# Nanobody variants against a putative nucleic acid-binding protein

The target was a putative nucleic acid-binding protein from Actinomycetota.

Target sequence: MSGGTLVLDSEGLVKIAAGDSRARAYLETARTRGARVVVSAVTLAEVLRGGHRDTAVHRVLSRIVVTPVTPELGRAAGELLGSTGLSGHRCAIDAMVAATALRQGRPVVLLTSDPDDWERLVEEPERAKEQRVVVVHI

Starting nanobody, numbered sequentially along the chain: QVQLVESGGGLVQPGGSLRLSCAASGFSSSDYLMIWVRQAPGKGPEWIAYIFFDGVTFRDDSTKGRFTISRDNAKNTLYLQMTSLKPEDTALYYCARDDPREPEFDYRGPGTQVTVSS

All structures and binding outcomes here were predicted by a computer model of the interface, and none was measured.

## Trial 1: p.Asp99Asn

The change p.Asp99Asn removed a negative charge from the binder's CDR3, where Asp99 only grazed target Arg22. The variant ranked higher than the start and became the incumbent.

Asn99 made equally little contact, but nearby binder Arg101 gained a salt bridge with target Asp116. The neutral amide may have freed that arginine to turn toward the target, an indirect benefit.

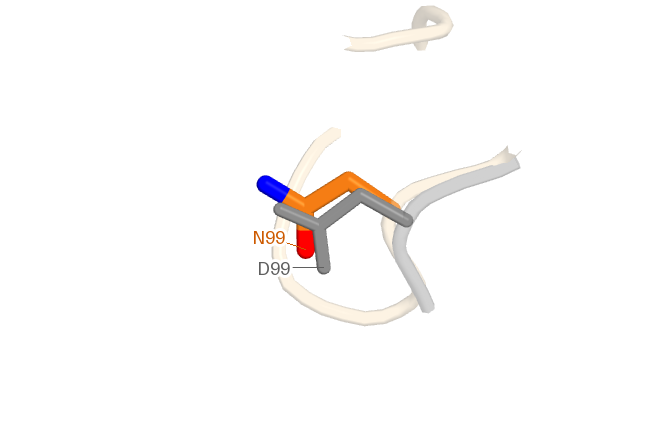
Close-up of p.Asp99Asn, with the old side chain gray and the new one orange; target residues, blue in other close-ups, were too distant to be drawn. These views use one predicted model apiece and draw its polar contacts as dashes; the discussion ignores those that don't recur across predictions.

## Trial 2: p.Tyr50Trp

In CDR2, p.Tyr50Trp enlarged a ring that lay against target Ser21, Arg22 and Ala25. The tyrosine also hydrogen-bonded to Ser21 and the backbone of Arg22. By the model, the variant was far less likely to bind than the incumbent.

No reliable complex emerged. Tryptophan is bulkier and lacks the hydroxyl, so it probably could not reproduce the close fit and hydrogen bonding against this target helix.

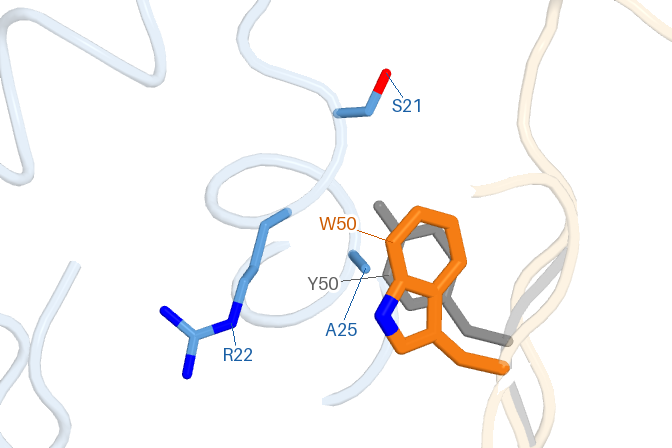
The binder change p.Tyr50Trp beside target Ser21, Arg22 and Ala25.

## Trial 3: p.Phe52Leu

Binder Phe52, in CDR2, rested on target Ala25, Tyr26 and Thr29, and p.Phe52Leu exchanged its ring for a branched aliphatic group. This was predicted to be severely damaging, and the incumbent stayed.

The model could not place the variant with confidence. Since leucine is also hydrophobic, the result suggested that this patch depended on the size or flat shape of the ring.

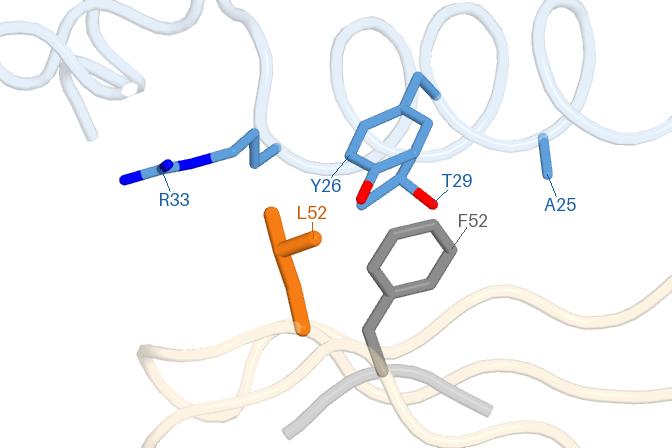
The site of p.Phe52Leu, with target Ala25, Tyr26, Thr29 and Arg33.

## Trial 4: p.Arg101Gln

The change p.Arg101Gln put a shorter, neutral side chain in CDR3. In the incumbent, Arg101 formed salt bridges with target Asp116 and Glu119, leaned on Pro115 and Glu119, and hydrogen-bonded through its backbone to target His137. The variant ranked lower and was dropped.

Gln101 kept only the backbone bond to His137. Losing the charge pairing and packing at this acidic patch was the likely cost.

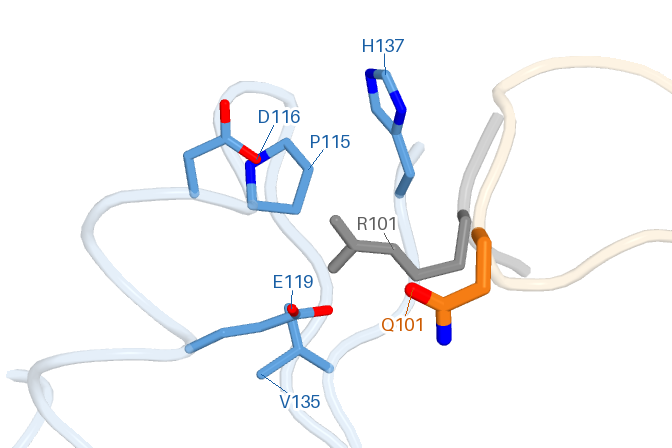
The binder change p.Arg101Gln among target Pro115, Asp116, Glu119, Val135 and His137.

## Trial 5: p.Val56Ala

With p.Val56Ala, a CDR2 side chain touching target Thr29, Thr32 and Arg33 was trimmed to a methyl group. The change was expected to hurt badly and was not kept.

The binding pose became uncertain. Alanine was probably too short to cover the threonine methyl groups and the aliphatic stretch of the arginine, which can offer a nonpolar surface even on polar residues.

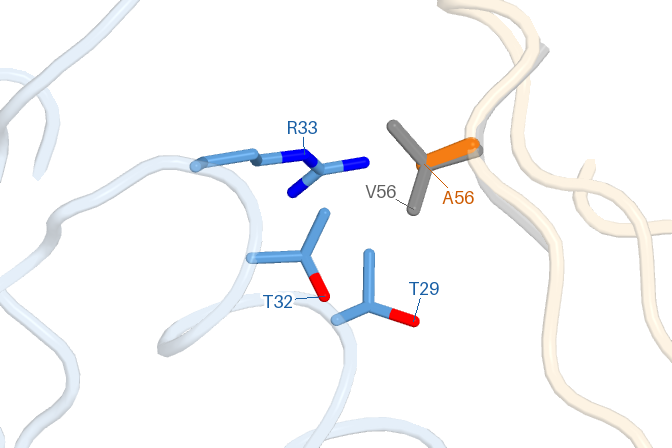
Target Thr29, Thr32 and Arg33 around the binder change p.Val56Ala.

## Trial 6: p.Phe52Val

The change p.Phe52Val placed a small, beta-branched residue where the CDR2 phenyl ring met target Ala25, Tyr26 and Thr29. It ranked far below the incumbent, which kept Phe52.

There was no dependable pose from which to read contacts. Valine reaches even less far than leucine and presumably left much of the helix face uncovered.

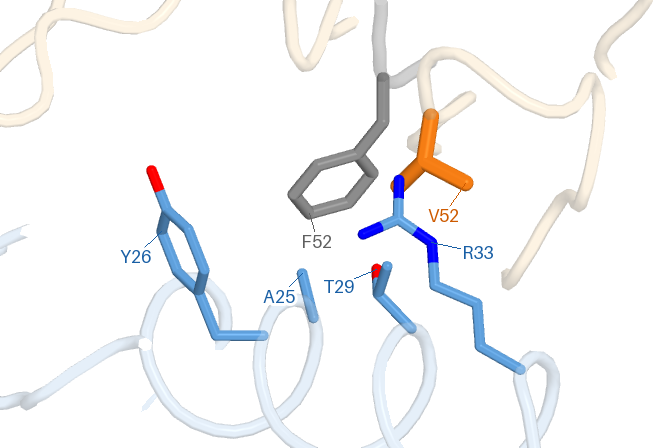
Close-up of p.Phe52Val with target Ala25, Tyr26, Thr29 and Arg33.

## Trial 7: p.Phe52Met

At the same binder position, p.Phe52Met substituted a long, flexible thioether for the ring lying on target Ala25, Tyr26 and Thr29. The model judged binding much less likely, so the incumbent stood.

It found no convincing arrangement of the two proteins. Methionine approaches phenylalanine in volume, which suggested that a rigid aromatic face mattered as well as hydrophobic bulk.

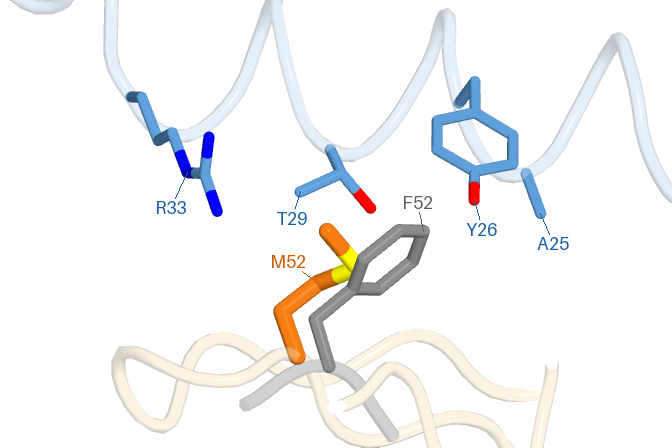
The binder change p.Phe52Met facing target Ala25, Tyr26, Thr29 and Arg33.

## Trial 8: p.Asp54Met

Binder Asp54, in CDR2, formed a salt bridge with target Arg33, and p.Asp54Met made the side chain longer and nonpolar. The change was predicted to be highly damaging and was discarded.

The complex could not be modelled reliably. Methionine can lie along an arginine but cannot balance its charge, so loss of the salt bridge was a plausible cause.

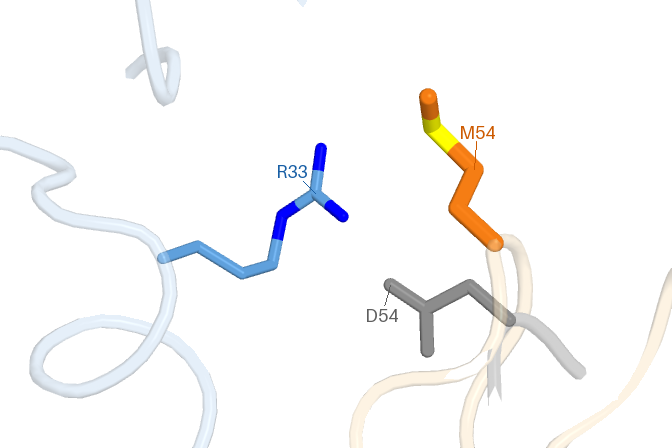
The binder change p.Asp54Met next to target Arg33.

## Trial 9: p.Asp54Ser

The change p.Asp54Ser replaced the same CDR2 carboxylate, the partner of target Arg33, with a small hydroxyl side chain. This variant ranked much lower, and Asp54 remained.

Its placement on the target was unresolved. With a polar and a nonpolar replacement both faring poorly, the simplest inference was that the negative charge mattered.

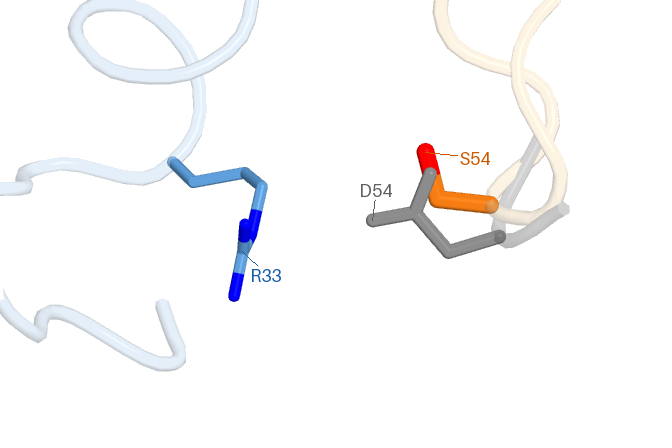
Target Arg33 and the binder change p.Asp54Ser.

## Trial 10: p.Leu33Lys

In CDR1, p.Leu33Lys introduced a positive charge where leucine had sat against target Tyr26. It was expected to hurt greatly, leaving the incumbent in place.

No trustworthy pose was obtained. Burying an ammonium group costs hydration, and the nearby target Arg22 may have repelled it as well.

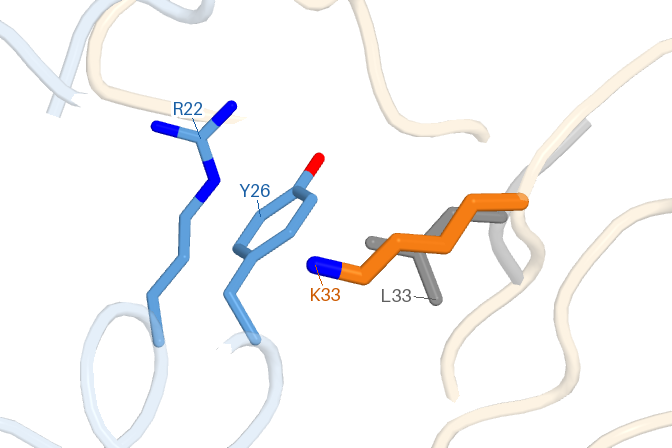
The site of p.Leu33Lys, with target Arg22 and Tyr26.

## Trial 11: p.Asp98Tyr

Binder Asp98 linked CDR3 to target Arg22 by a salt bridge, and p.Asp98Tyr swapped it for a large, neutral aromatic residue. By the model, the variant was far less likely to bind, and it was set aside.

Its contacts could not be assigned with confidence. Lost charge pairing or crowding by the ring could have been responsible, and this trial did not separate them.

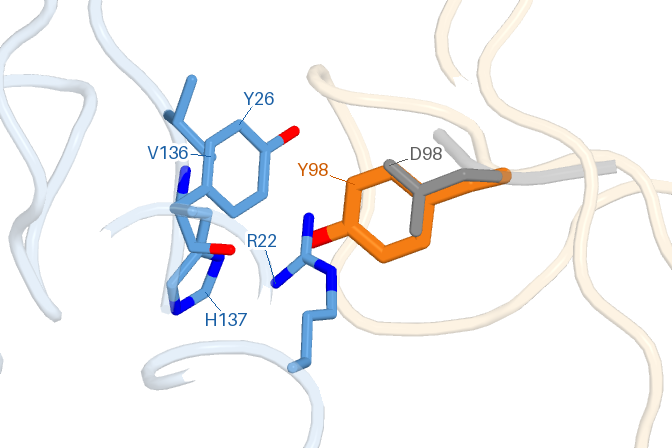
The p.Asp98Tyr variant laid onto the incumbent's pose, with target Arg22, Tyr26, Val136 and His137.

## Trial 12: p.Phe58Arg

The change p.Phe58Arg replaced a CDR2 ring that lay across target Arg24, Ala25 and Glu28 with a flexible, cationic side chain. It ranked far lower, and Phe58 was retained.

The model settled on no clear binding mode. Arginine might in principle have paired with Glu28, but lost nonpolar packing and repulsion from Arg24 probably outweighed any such gain.

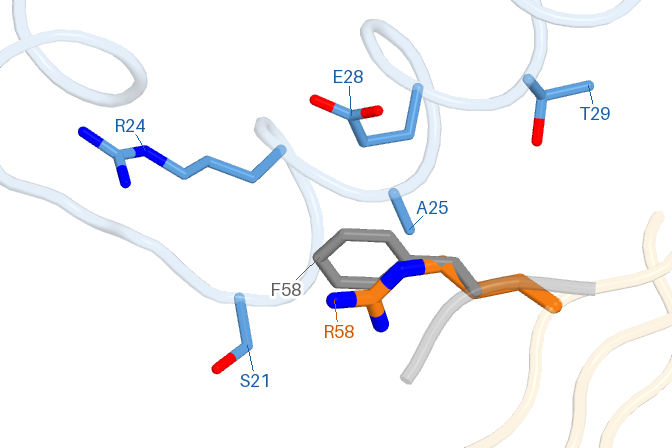
The binder change p.Phe58Arg with target Ser21, Arg24, Ala25, Glu28 and Thr29.

## Trial 13: p.Phe52Gly

With p.Phe52Gly, the CDR2 side chain covering target Ala25, Tyr26 and Thr29 was removed altogether. The predicted damage was severe, and the incumbent was unchanged.

No credible pose resulted. Glycine may have loosened the loop, but the missing aromatic ring was the likeliest explanation, being common to every replacement tried here.

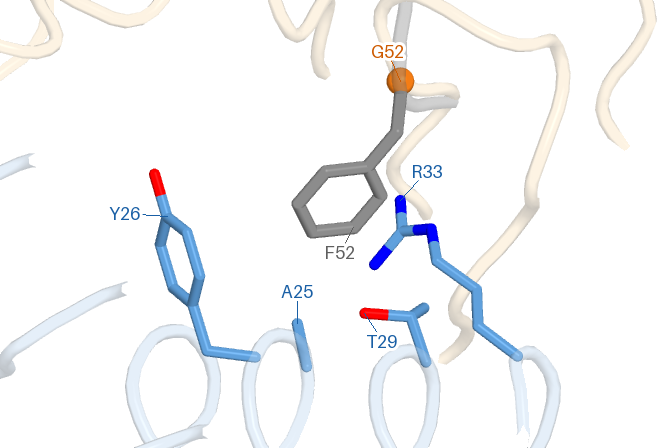
The p.Phe52Gly variant superimposed on the incumbent's pose, with target Ala25, Tyr26, Thr29 and Arg33.

## Trial 14: p.Val56Leu

The change p.Val56Leu lengthened the CDR2 side chain that touched target Thr29, Thr32 and Arg33. It was predicted to be advantageous, and this variant, which also carried Asn99, became the incumbent.

Leu56 contacted the same target residues, so no new partner explained the gain. Its extra reach may have filled the space more snugly, an inference consistent with the steep drop for alanine.

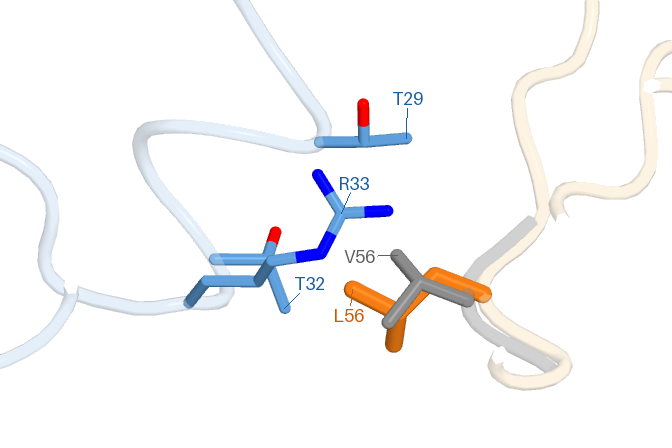
Close-up of p.Val56Leu with target Thr29, Thr32 and Arg33.

## Trial 15: p.Pro103Ser

In CDR3, p.Pro103Ser exchanged a rigid proline resting on target His137 for a more flexible, polar residue. The variant ranked about level with the incumbent, so the change was predicted to be tolerated but was not carried forward.

Ser103 still lay against His137 and added a hydrogen bond to it through the binder backbone, where serine has an NH group that proline lacks. Meanwhile, binder Asn99 lost the backbone hydrogen bond it made to target Arg22 in the incumbent. The gain and loss may have cancelled.

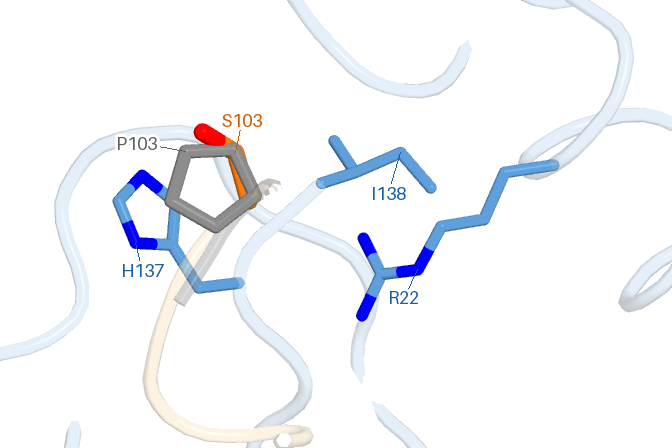
The binder change p.Pro103Ser near target Arg22, His137 and Ile138.

## The final design

The best design combined p.Asp99Asn and p.Val56Leu. It ranked far higher than the start, and its interface was predicted with moderate confidence.

Final sequence: QVQLVESGGGLVQPGGSLRLSCAASGFSSSDYLMIWVRQAPGKGPEWIAYIFFDGLTFRDDSTKGRFTISRDNAKNTLYLQMTSLKPEDTALYYCARDNPREPEFDYRGPGTQVTVSS

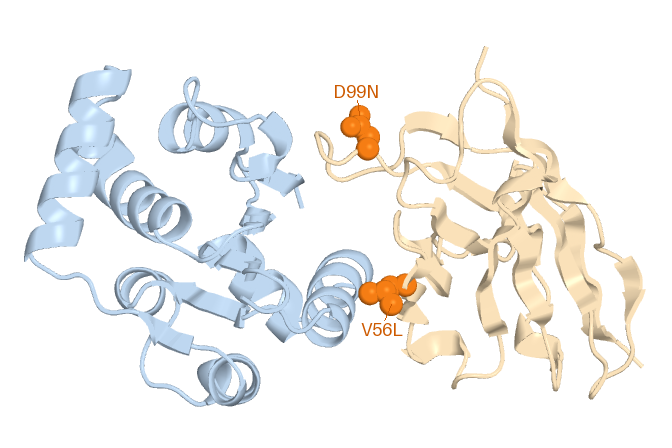
The whole final complex, with the target pale blue, the binder pale orange and the side chains that differed from the start as orange spheres.

## What the predictions favored for this target

The predictions favored close nonpolar coverage of the target's helical surface from Ser21 to Arg33. On the binder, that meant Tyr50 with its hydrogen bonds, aromatic rings at Phe52 and Phe58, a hydrophobic Leu33, and leucine over smaller residues at position 56.

They also favored matched charges: binder Asp54 opposite target Arg33, binder Asp98 opposite target Arg22, and binder Arg101 at the target's acidic patch, where it paired with Glu119 in the final model. Neutral asparagine was preferred to aspartate at binder position 99, while position 103 accepted proline or serine. The CDR3 backbone hydrogen-bonded to target Arg22 and His137. Binder framework residues Trp47, Asp60 and Asp61 also made contacts but were never varied.

The changes to avoid, by the model, were removing the ring at binder position 52, enlarging Tyr50 to tryptophan, shrinking position 56, neutralizing Asp54, Asp98 or Arg101, and putting a positive charge at position 33 or 58.